Biochemist: The residue that gives this site its character is a helical lysine on the target: positively charged, yet bordered by greasy neighbours, so a binder must satisfy both. The target is a bacterial protein containing a Phage-Barnase-EndoU-ColicinE5/D-RelE like nuclease 2 domain, and the binder is a nanobody. Residues are numbered sequentially along each chain, not by an antibody scheme.

Target sequence: MERGEDDLHFQVQCPLGAMIRTTKAYWEIITRIKHPQIQGKEEAVKHTLRNPIFIRQSKSDPKIYLFYSRDKTHYLCVVARVLNGEGFIITAYITSKIVEGTLIWTKEQAKK

Starting nanobody: QVQLVESGGGSVQPGGSLRLSCVVSGYTVSSFDIGWFRQVPGKGLEWVSGIIGSIGATYYADSVKGRFTISQDNAKNTVYLQMNSLKPEDTAMYYCAAFYVGPYSTSHYTYWGKGTQVTVSS

A model of the two together, with the target as the first chain:
Amino acid sequence: MERGEDDLHFQVQCPLGAMIRTTKAYWEIITRIKHPQIQGKEEAVKHTLRNPIFIRQSKSDPKIYLFYSRDKTHYLCVVARVLNGEGFIITAYITSKIVEGTLIWTKEQAKK
Amino acid sequence: QVQLVESGGGSVQPGGSLRLSCVVSGYTVSSFDIGWFRQVPGKGLEWVSGIIGSIGATYYADSVKGRFTISQDNAKNTVYLQMNSLKPEDTAMYYCAAFYVGPYSTSHYTYWGKGTQVTVSS
Repeated sequence: MERGEDDLHFQVQCPLGAMIRTTKAYWEIITRIKHPQIQGKEEAVKHTLRNPIFIRQSKSDPKIYLFYSRDKTHYLCVVARVLNGEGFIITAYITSKIVEGTLIWTKEQAKK
Repeated sequence: QVQLVESGGGSVQPGGSLRLSCVVSGYTVSSFDIGWFRQVPGKGLEWVSGIIGSIGATYYADSVKGRFTISQDNAKNTVYLQMNSLKPEDTAMYYCAAFYVGPYSTSHYTYWGKGTQVTVSS
């Protein structure tokens, strides 16, 4: 078992008004162990949370939100748990498929 | 106490198939983000595949995409890795790992299994 508590690495406000954050130790786990393809994409992850093209809310756990942005011919998906205006990154990955959730926010509708 | 136990490894010829199991005890498997990793002696750990247990999203390293399938059976508290079209390059010790971030994110937990050997040779 490995347990970590650590200093803030970054936080960003998302279009739903929540502050989404991650810690230094957990970001290392995401980028070096869980999803090496996200290494070097920290700014893209922040952008996806700050300025997604759309957001979906998980049907199986309504505290979980999926933030999408375009990544070339694919999507970058950032998954966060949000509770009481605070959020945490669970994971991030690149995908060609949108597999879960109910659409709750789009950039096009927010322009109006 | 959370424990992960891998099984299903063995020796196969190129083109063969194996199914790995990662049995989780001590906590509900759907609460974790589960990954499969592999290691050849003398080399670093390579990520293979992952599943987000709470929502069922799956993802794969490019080297195994189309050949490997990760899945989750909540009734058995188990994650599987179905490995088809195996190549000698897939020879490695395979580990499952479970990742959990607490409700308020100041803590996180990582659990590892002991591994199961996969050997692909003619």

Structural biologist: Every structure and every binding outcome we discuss is calculated by a model; none has been measured. In the starting model, the target's Lys34 forms a salt bridge with the binder's Asp33 in CDR1 and is covered by the binder's Phe37, Trp47 and Phe99. The binder's CDR2 lies along the target's strands, and its CDR3 runs past the target's helix toward its first few residues.

Biochemist: The starting design is the first incumbent. What happens with I55L/F99L, which changes an isoleucine in CDR2 and a phenylalanine in CDR3 to leucine?

Structural biologist: The double variant is predicted to bind more weakly, so the incumbent stays. Ile55 had packed against the target's Ser58, Ile64, Leu66 and Glu100, and Phe99 against its Ile29 and Lys34. The model can't place either leucine reliably, so the new contacts are unreadable. Leucine is greasy too, so shape may matter here more than greasiness, but the pair doesn't show which mutation costs more.

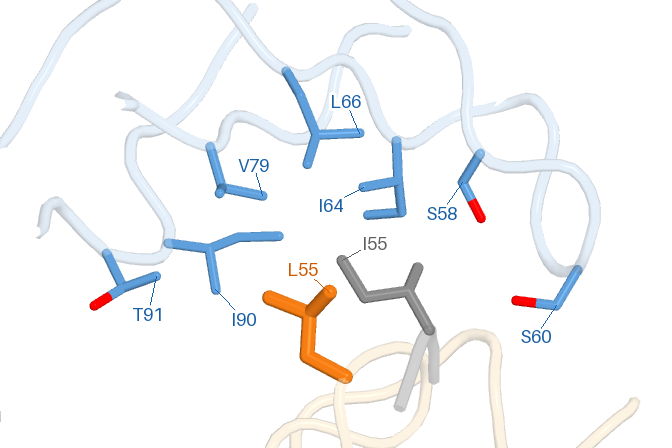
I55L in close-up, with the old side chain in gray, the new one in orange and target residues including Ile64, Leu66 and Val79 in blue. Here and below, any dashes link polar atoms that lie close in one sampled model; the description keeps to bonds found in a majority of the models.

Biochemist: Take position 99 alone, then. F99G removes the whole side chain from that CDR3 residue.

Structural biologist: A large predicted loss, and the incumbent is kept. The ring that covered the target's Ile29 and Lys34 is gone, and the model no longer settles on a trustworthy position for the loop. Glycine has no side chain to fill the space, and it probably also makes the loop more flexible.

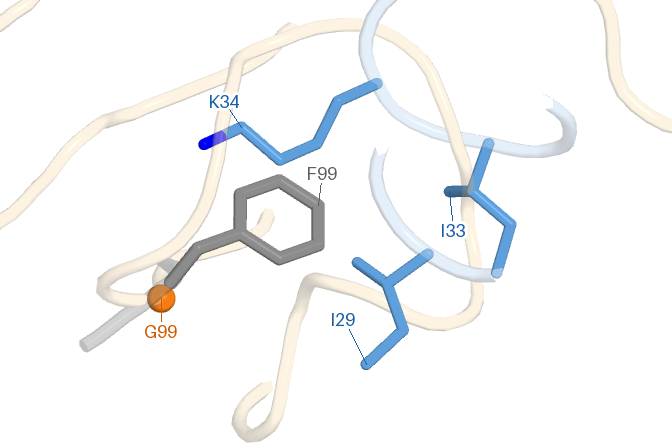
F99G, laid onto the earlier design's pose, near the target's Ile29, Ile33 and Lys34.

Biochemist: Y104F, also in CDR3, removes only a hydroxyl group. Does the incumbent need it?

Structural biologist: Apparently not: predicted binding is unchanged, and the incumbent stays. Both side chains pack on the target's Leu83. A hydrogen bond from the residue's own backbone to the target's Arg21 disappears from the model, with no visible penalty. The aromatic ring is retained, which may be why so little changes.

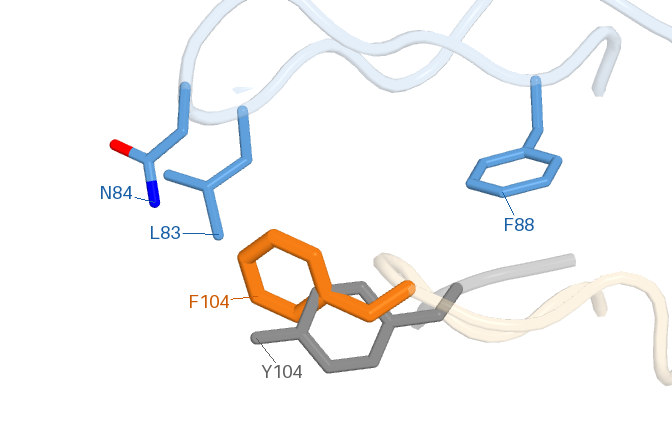
Y104F beside the target's Leu83, Asn84 and Phe88.

Biochemist: Next is F99A/S107T. One mutation trims Phe99 to a methyl group; the other adds a methyl group to a serine further along CDR3.

Structural biologist: Predicted affinity decreases, and the incumbent holds its place. Phe99 again gives up its packing on the target's Ile29 and Lys34, while Ser107 had only grazed the target's Arg3 and Gly4. Neither new residue is placed with confidence. Alanine is probably too small to replace the ring, though the share due to S107T can't be separated.

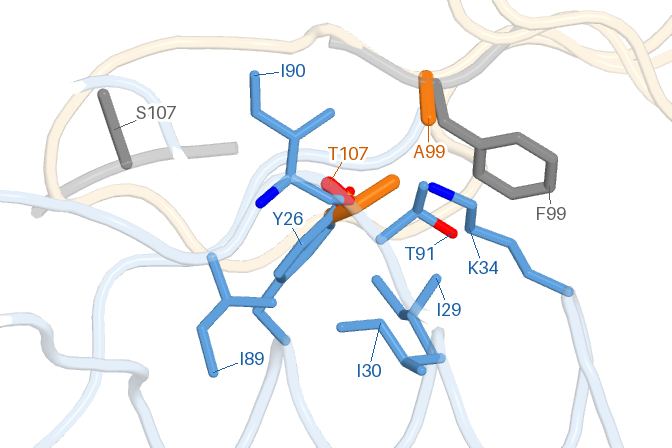
F99A/S107T, laid onto the earlier design's pose, near the target's Tyr26, Ile29 and Lys34.

Biochemist: What about S107M by itself, a long, flexible, greasy side chain at that CDR3 position?

Structural biologist: No predicted change, so the incumbent remains. Methionine does pack on the target's Arg3, where serine made only slight contact. That extra touch seems to be worth little, perhaps because a greasy chain gains little beside a charged one.

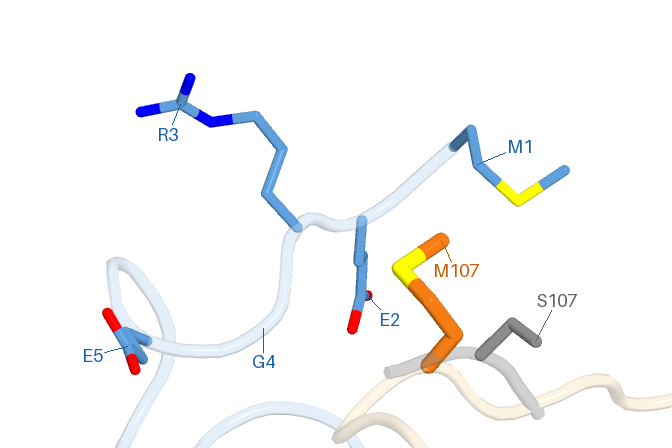
S107M near the target's Met1, Arg3 and Gly4.

Biochemist: T106I, one residue earlier in CDR3, swaps a small polar side chain for a greasy one.

Structural biologist: Predicted binding stays level, and the incumbent is not replaced. Threonine had only light contact with the target's Glu5 and Asp6; isoleucine keeps a light contact with Asp6 alone. A greasy side chain has little to offer an acidic one, and there was little contact to lose.

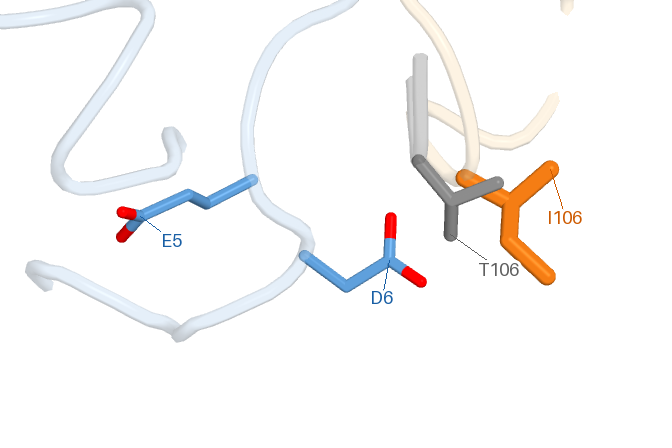
T106I near the target's Glu5 and Asp6.

Biochemist: Now the partner of that distinctive lysine. D33E, in CDR1, keeps the negative charge but lengthens the side chain.

Structural biologist: This is a predicted gain, and D33E becomes part of the new incumbent. Asp33 made a salt bridge with the target's Lys34. Glu33 keeps it, packs on Lys34 and Thr91, and adds hydrogen bonds to the target's His35 and Thr91. The likely reason is reach: the same charge on a longer arm can serve more partners. The binder's Ile55 also picks up packing on the target's Val79.

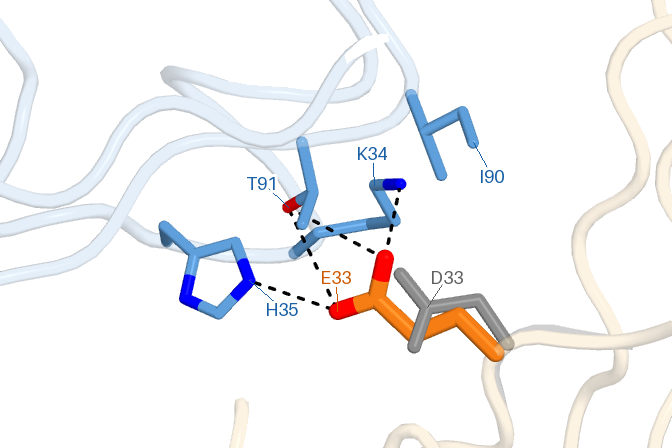
D33E near the target's Lys34, His35, Ile90 and Thr91.

Biochemist: With Glu33 in place, consider P103R, which puts a positive charge in the middle of CDR3.

Structural biologist: Predicted binding is unchanged, and the incumbent carries on. Pro103 had only brushed the target's Arg81 and Phe88. Arg103 ends up near the target's Lys63, a positive charge facing another, which probably offers no benefit.

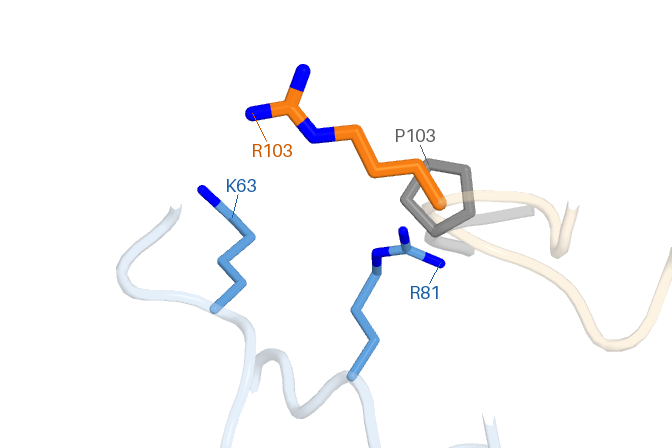
P103R near the target's Lys63 and Arg81.

Biochemist: V101D/P103Q changes the same proline to glutamine and also turns a nearby CDR3 valine into an acid.

Structural biologist: The pair is predicted to bind more weakly, so it is dropped. Val101 had packed on the target's Tyr26, with its backbone hydrogen-bonded to the target's Arg81. Asp101 gains a salt bridge with Arg81 and packs on Phe88, but loses those earlier contacts, and Gln103 finds no lasting partner. Putting a charge where a greasy side chain had packed may cost more than the salt bridge returns. Still, V101D was not tried alone, so that remains a suspicion.

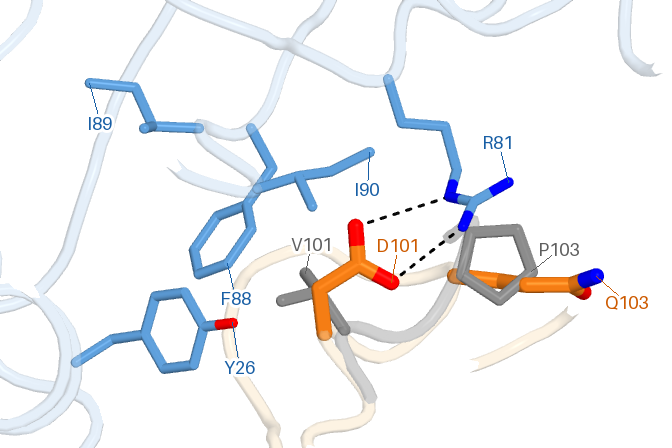
V101D/P103Q near the target's Tyr26, Arg81 and Phe88.

Biochemist: Y59E, at the end of CDR2, replaces an aromatic ring with an acid.

Structural biologist: Predicted binding is about the same, and the incumbent stays. Tyr59 packed on the target's His35 and Tyr93; Glu59 keeps only Tyr93. Elsewhere, the binder's Ile52 gains packing on Tyr93, and the backbone of Gly102 gains a hydrogen bond to the target's Arg81. Those gains may offset the lost packing.

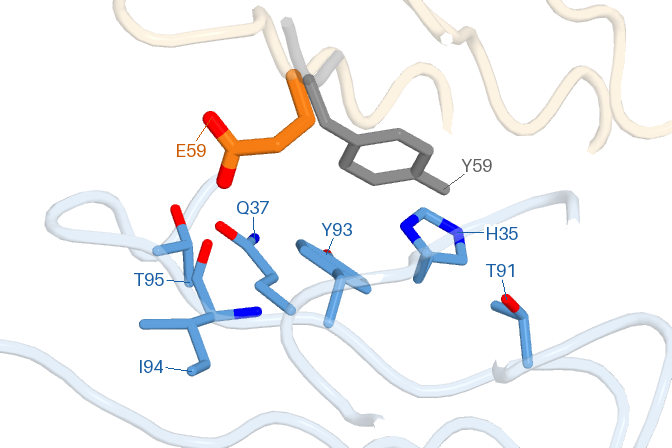
Y59E near the target's His35, Thr91 and Tyr93.

Biochemist: Another pair: S54I in CDR2 and H108F in CDR3, each replacing a polar side chain with a greasier one.

Structural biologist: Predicted affinity increases, and both mutations join Glu33 in the incumbent. Residue 54 keeps its backbone hydrogen bond to the target's Ser60, and the new isoleucine also packs on Ser60, Asp61 and Ile64. His108 had packed on the target's Ala25 and Tyr26; Phe108 adds Gly4 and Ile29, plus a backbone-to-backbone hydrogen bond with Gly4. Wider greasy contact is a reasonable explanation, but the credit can't be divided between the two.

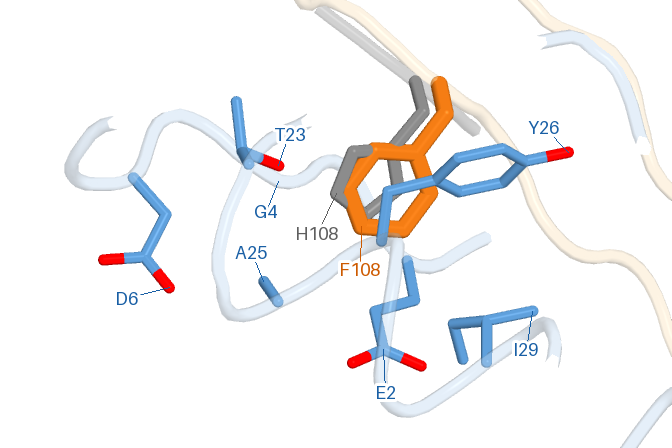
H108F near the target's Gly4, Ala25, Tyr26 and Ile29.

Biochemist: Back to position 104, now in this three-mutation incumbent. Y104D goes from a ring to a short acid.

Structural biologist: No predicted change; the incumbent is retained. In this background neither Tyr104 nor Asp104 holds a lasting contact with the target, which probably explains the indifference. Small shifts elsewhere, including a new hydrogen bond from the binder's Tyr59 to the target's His35, make no overall difference.

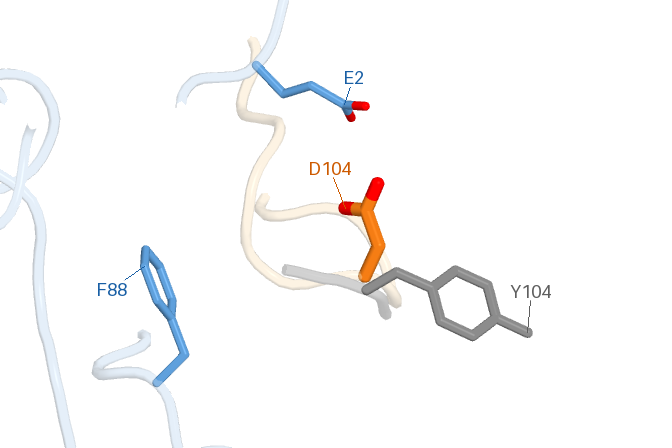
Y104D near the target's Glu2 and Phe88.

Biochemist: And S107R, placing a positive charge at the CDR3 position where methionine was tried?

Structural biologist: Predicted binding holds steady, and the incumbent stays. Arg107 sits close to the target's Arg3, like charge near like, so no attraction is expected there. Tyr59 again gains its hydrogen bond to the target's His35, but the balance doesn't move.

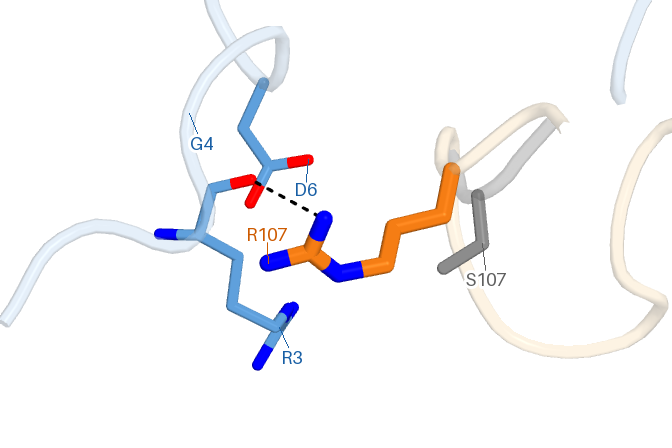
S107R near the target's Arg3, Gly4 and Asp6.

Biochemist: F108N tests the newly installed phenylalanine in CDR3 with a small polar side chain.

Structural biologist: Surprisingly, predicted binding is unchanged, and the incumbent keeps Phe108. Asn108 packs only on the target's Tyr26, losing Gly4, Ala25 and Ile29 along with the backbone bond to Gly4. By contacts alone one would expect a loss, and the contacts don't explain why none appears.

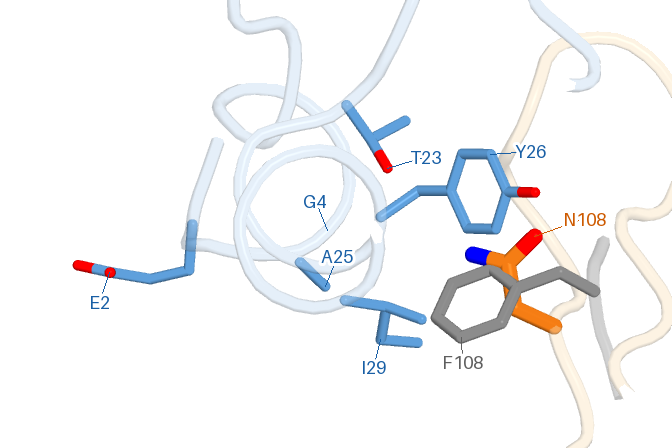
F108N near the target's Gly4, Ala25, Tyr26 and Ile29.

Biochemist: Position 99 once more: F99I offers a bulky, greasy side chain without a ring.

Structural biologist: It is predicted to bind far more weakly, so Phe99 remains in the incumbent. Ile99 still packs on the target's Ile29 and Lys34, and even touches Tyr26, but it loses Ile33, as does the binder's Trp112. Since greasiness and much of the contact survive, the aromatic ring itself is probably what this spot needs.

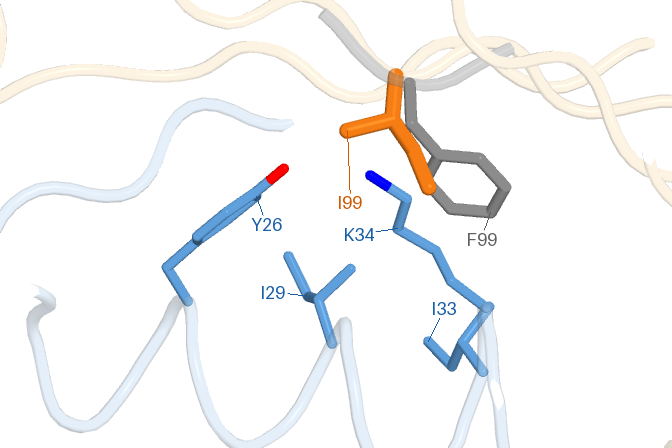
F99I near the target's Tyr26, Ile29, Ile33 and Lys34.

Biochemist: S105N, in CDR3, exchanges one polar side chain for a larger one.

Structural biologist: Predicted binding is improved, and Asn105 enters the incumbent. Ser105 had only skimmed the target's Phe88. The side chain of Asn105 hydrogen-bonds to both the backbone and the side chain of the target's Arg81, while its own backbone bonds to Arg21. It also packs on Arg81, Leu83 and Phe88. The extra length of a side chain that is still polar probably makes this possible.

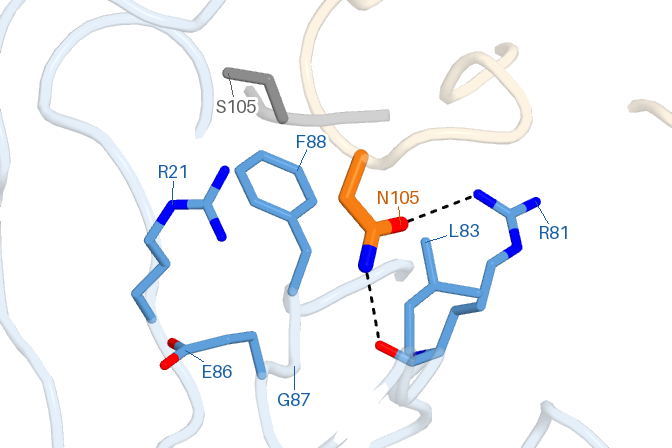
S105N near the target's Arg21, Arg81, Leu83 and Phe88.

Biochemist: Y109L, toward the end of CDR3, swaps a ring for a smaller greasy side chain.

Structural biologist: A predicted loss, so the incumbent stands. Both residues pack on the target's Met1, so that contact alone doesn't explain the result. Leucine lacks the ring and its hydroxyl, which may matter, and Tyr59 loses its hydrogen bond to the target's His35.

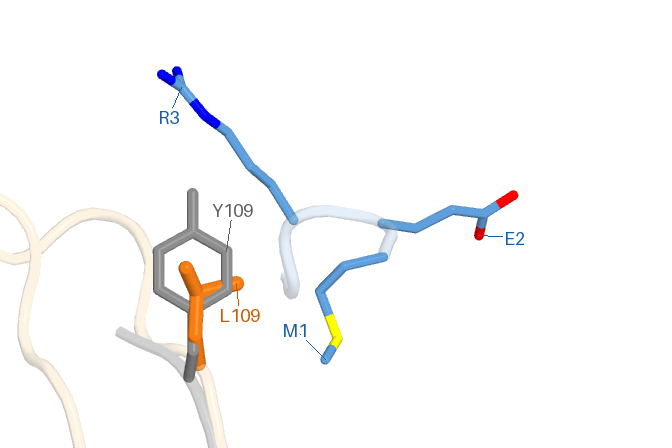
Y109L near the target's Met1, Glu2 and Arg3.

Biochemist: Finally, F108L, which keeps position 108 greasy but removes the ring, now with Asn105 present.

Structural biologist: A large predicted loss, and the incumbent is kept. Phe108 packed on the target's Arg3, Ala25, Tyr26 and Ile29; Leu108 holds only Tyr26 and Ile29. More strikingly, all the hydrogen bonds of Asn105 to Arg21 and Arg81 vanish. That may be why this change is costly when F108N was not: Asn105 wasn't there to be disturbed then.

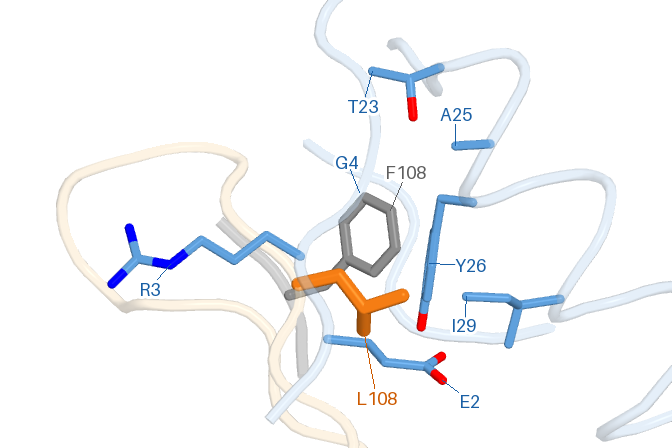
F108L near the target's Arg3, Ala25, Tyr26 and Ile29.

Biochemist: So which design stands at the end?

Structural biologist: The one carrying D33E, S54I, S105N and H108F. It is predicted to bind far more tightly than the starting nanobody, and the model is confident about its interface.

Final design: QVQLVESGGGSVQPGGSLRLSCVVSGYTVSSFEIGWFRQVPGKGLEWVSGIIGIIGATYYADSVKGRFTISQDNAKNTVYLQMNSLKPEDTAMYYCAAFYVGPYNTSFYTYWGKGTQVTVSS

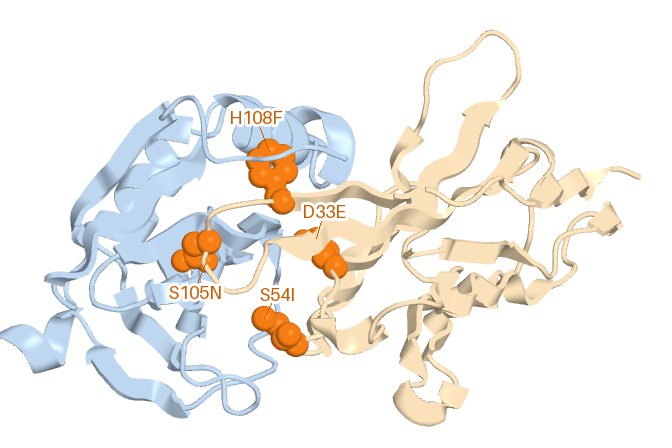
The whole final complex, with the target in pale blue, the binder in pale orange and the side chains that differ from the start as orange spheres.

Biochemist: What does this target want from a binder, then?

Structural biologist: At the target's Lys34, the predictions favor an acid with reach, glutamate over aspartate at binder position 33, beside an aromatic ring at position 99. Phenylalanine there is the clearest requirement: glycine and isoleucine each bring a large predicted loss alone, and leucine and alanine fare worse in pairs.

At the target's Arg81, they favor asparagine at 105, polar and long enough to hydrogen-bond while packing on the neighbouring strands. Valine at 101 looks worth keeping, and a charge there worth avoiding, though that evidence comes from a pair.

Along the helix and the target's first residues, phenylalanine at 108 suits the final design and leucine doesn't, but asparagine was tolerated before Asn105 arrived, so the preference may depend on context. Tyrosine at 109 is favored over leucine. In CDR2, isoleucine at 54 arrived with H108F and isoleucine at 55 was tested only alongside F99L, so both are sensible greasy choices rather than proven ones.

Positions 59, 103, 104, 106 and 107 accepted the single changes tried without predicted benefit or harm, which makes them poor places to seek affinity by these routes. The framework's Phe37, Trp47 and Trp112 also touch the target's helix, but they were never varied, so their importance is untested.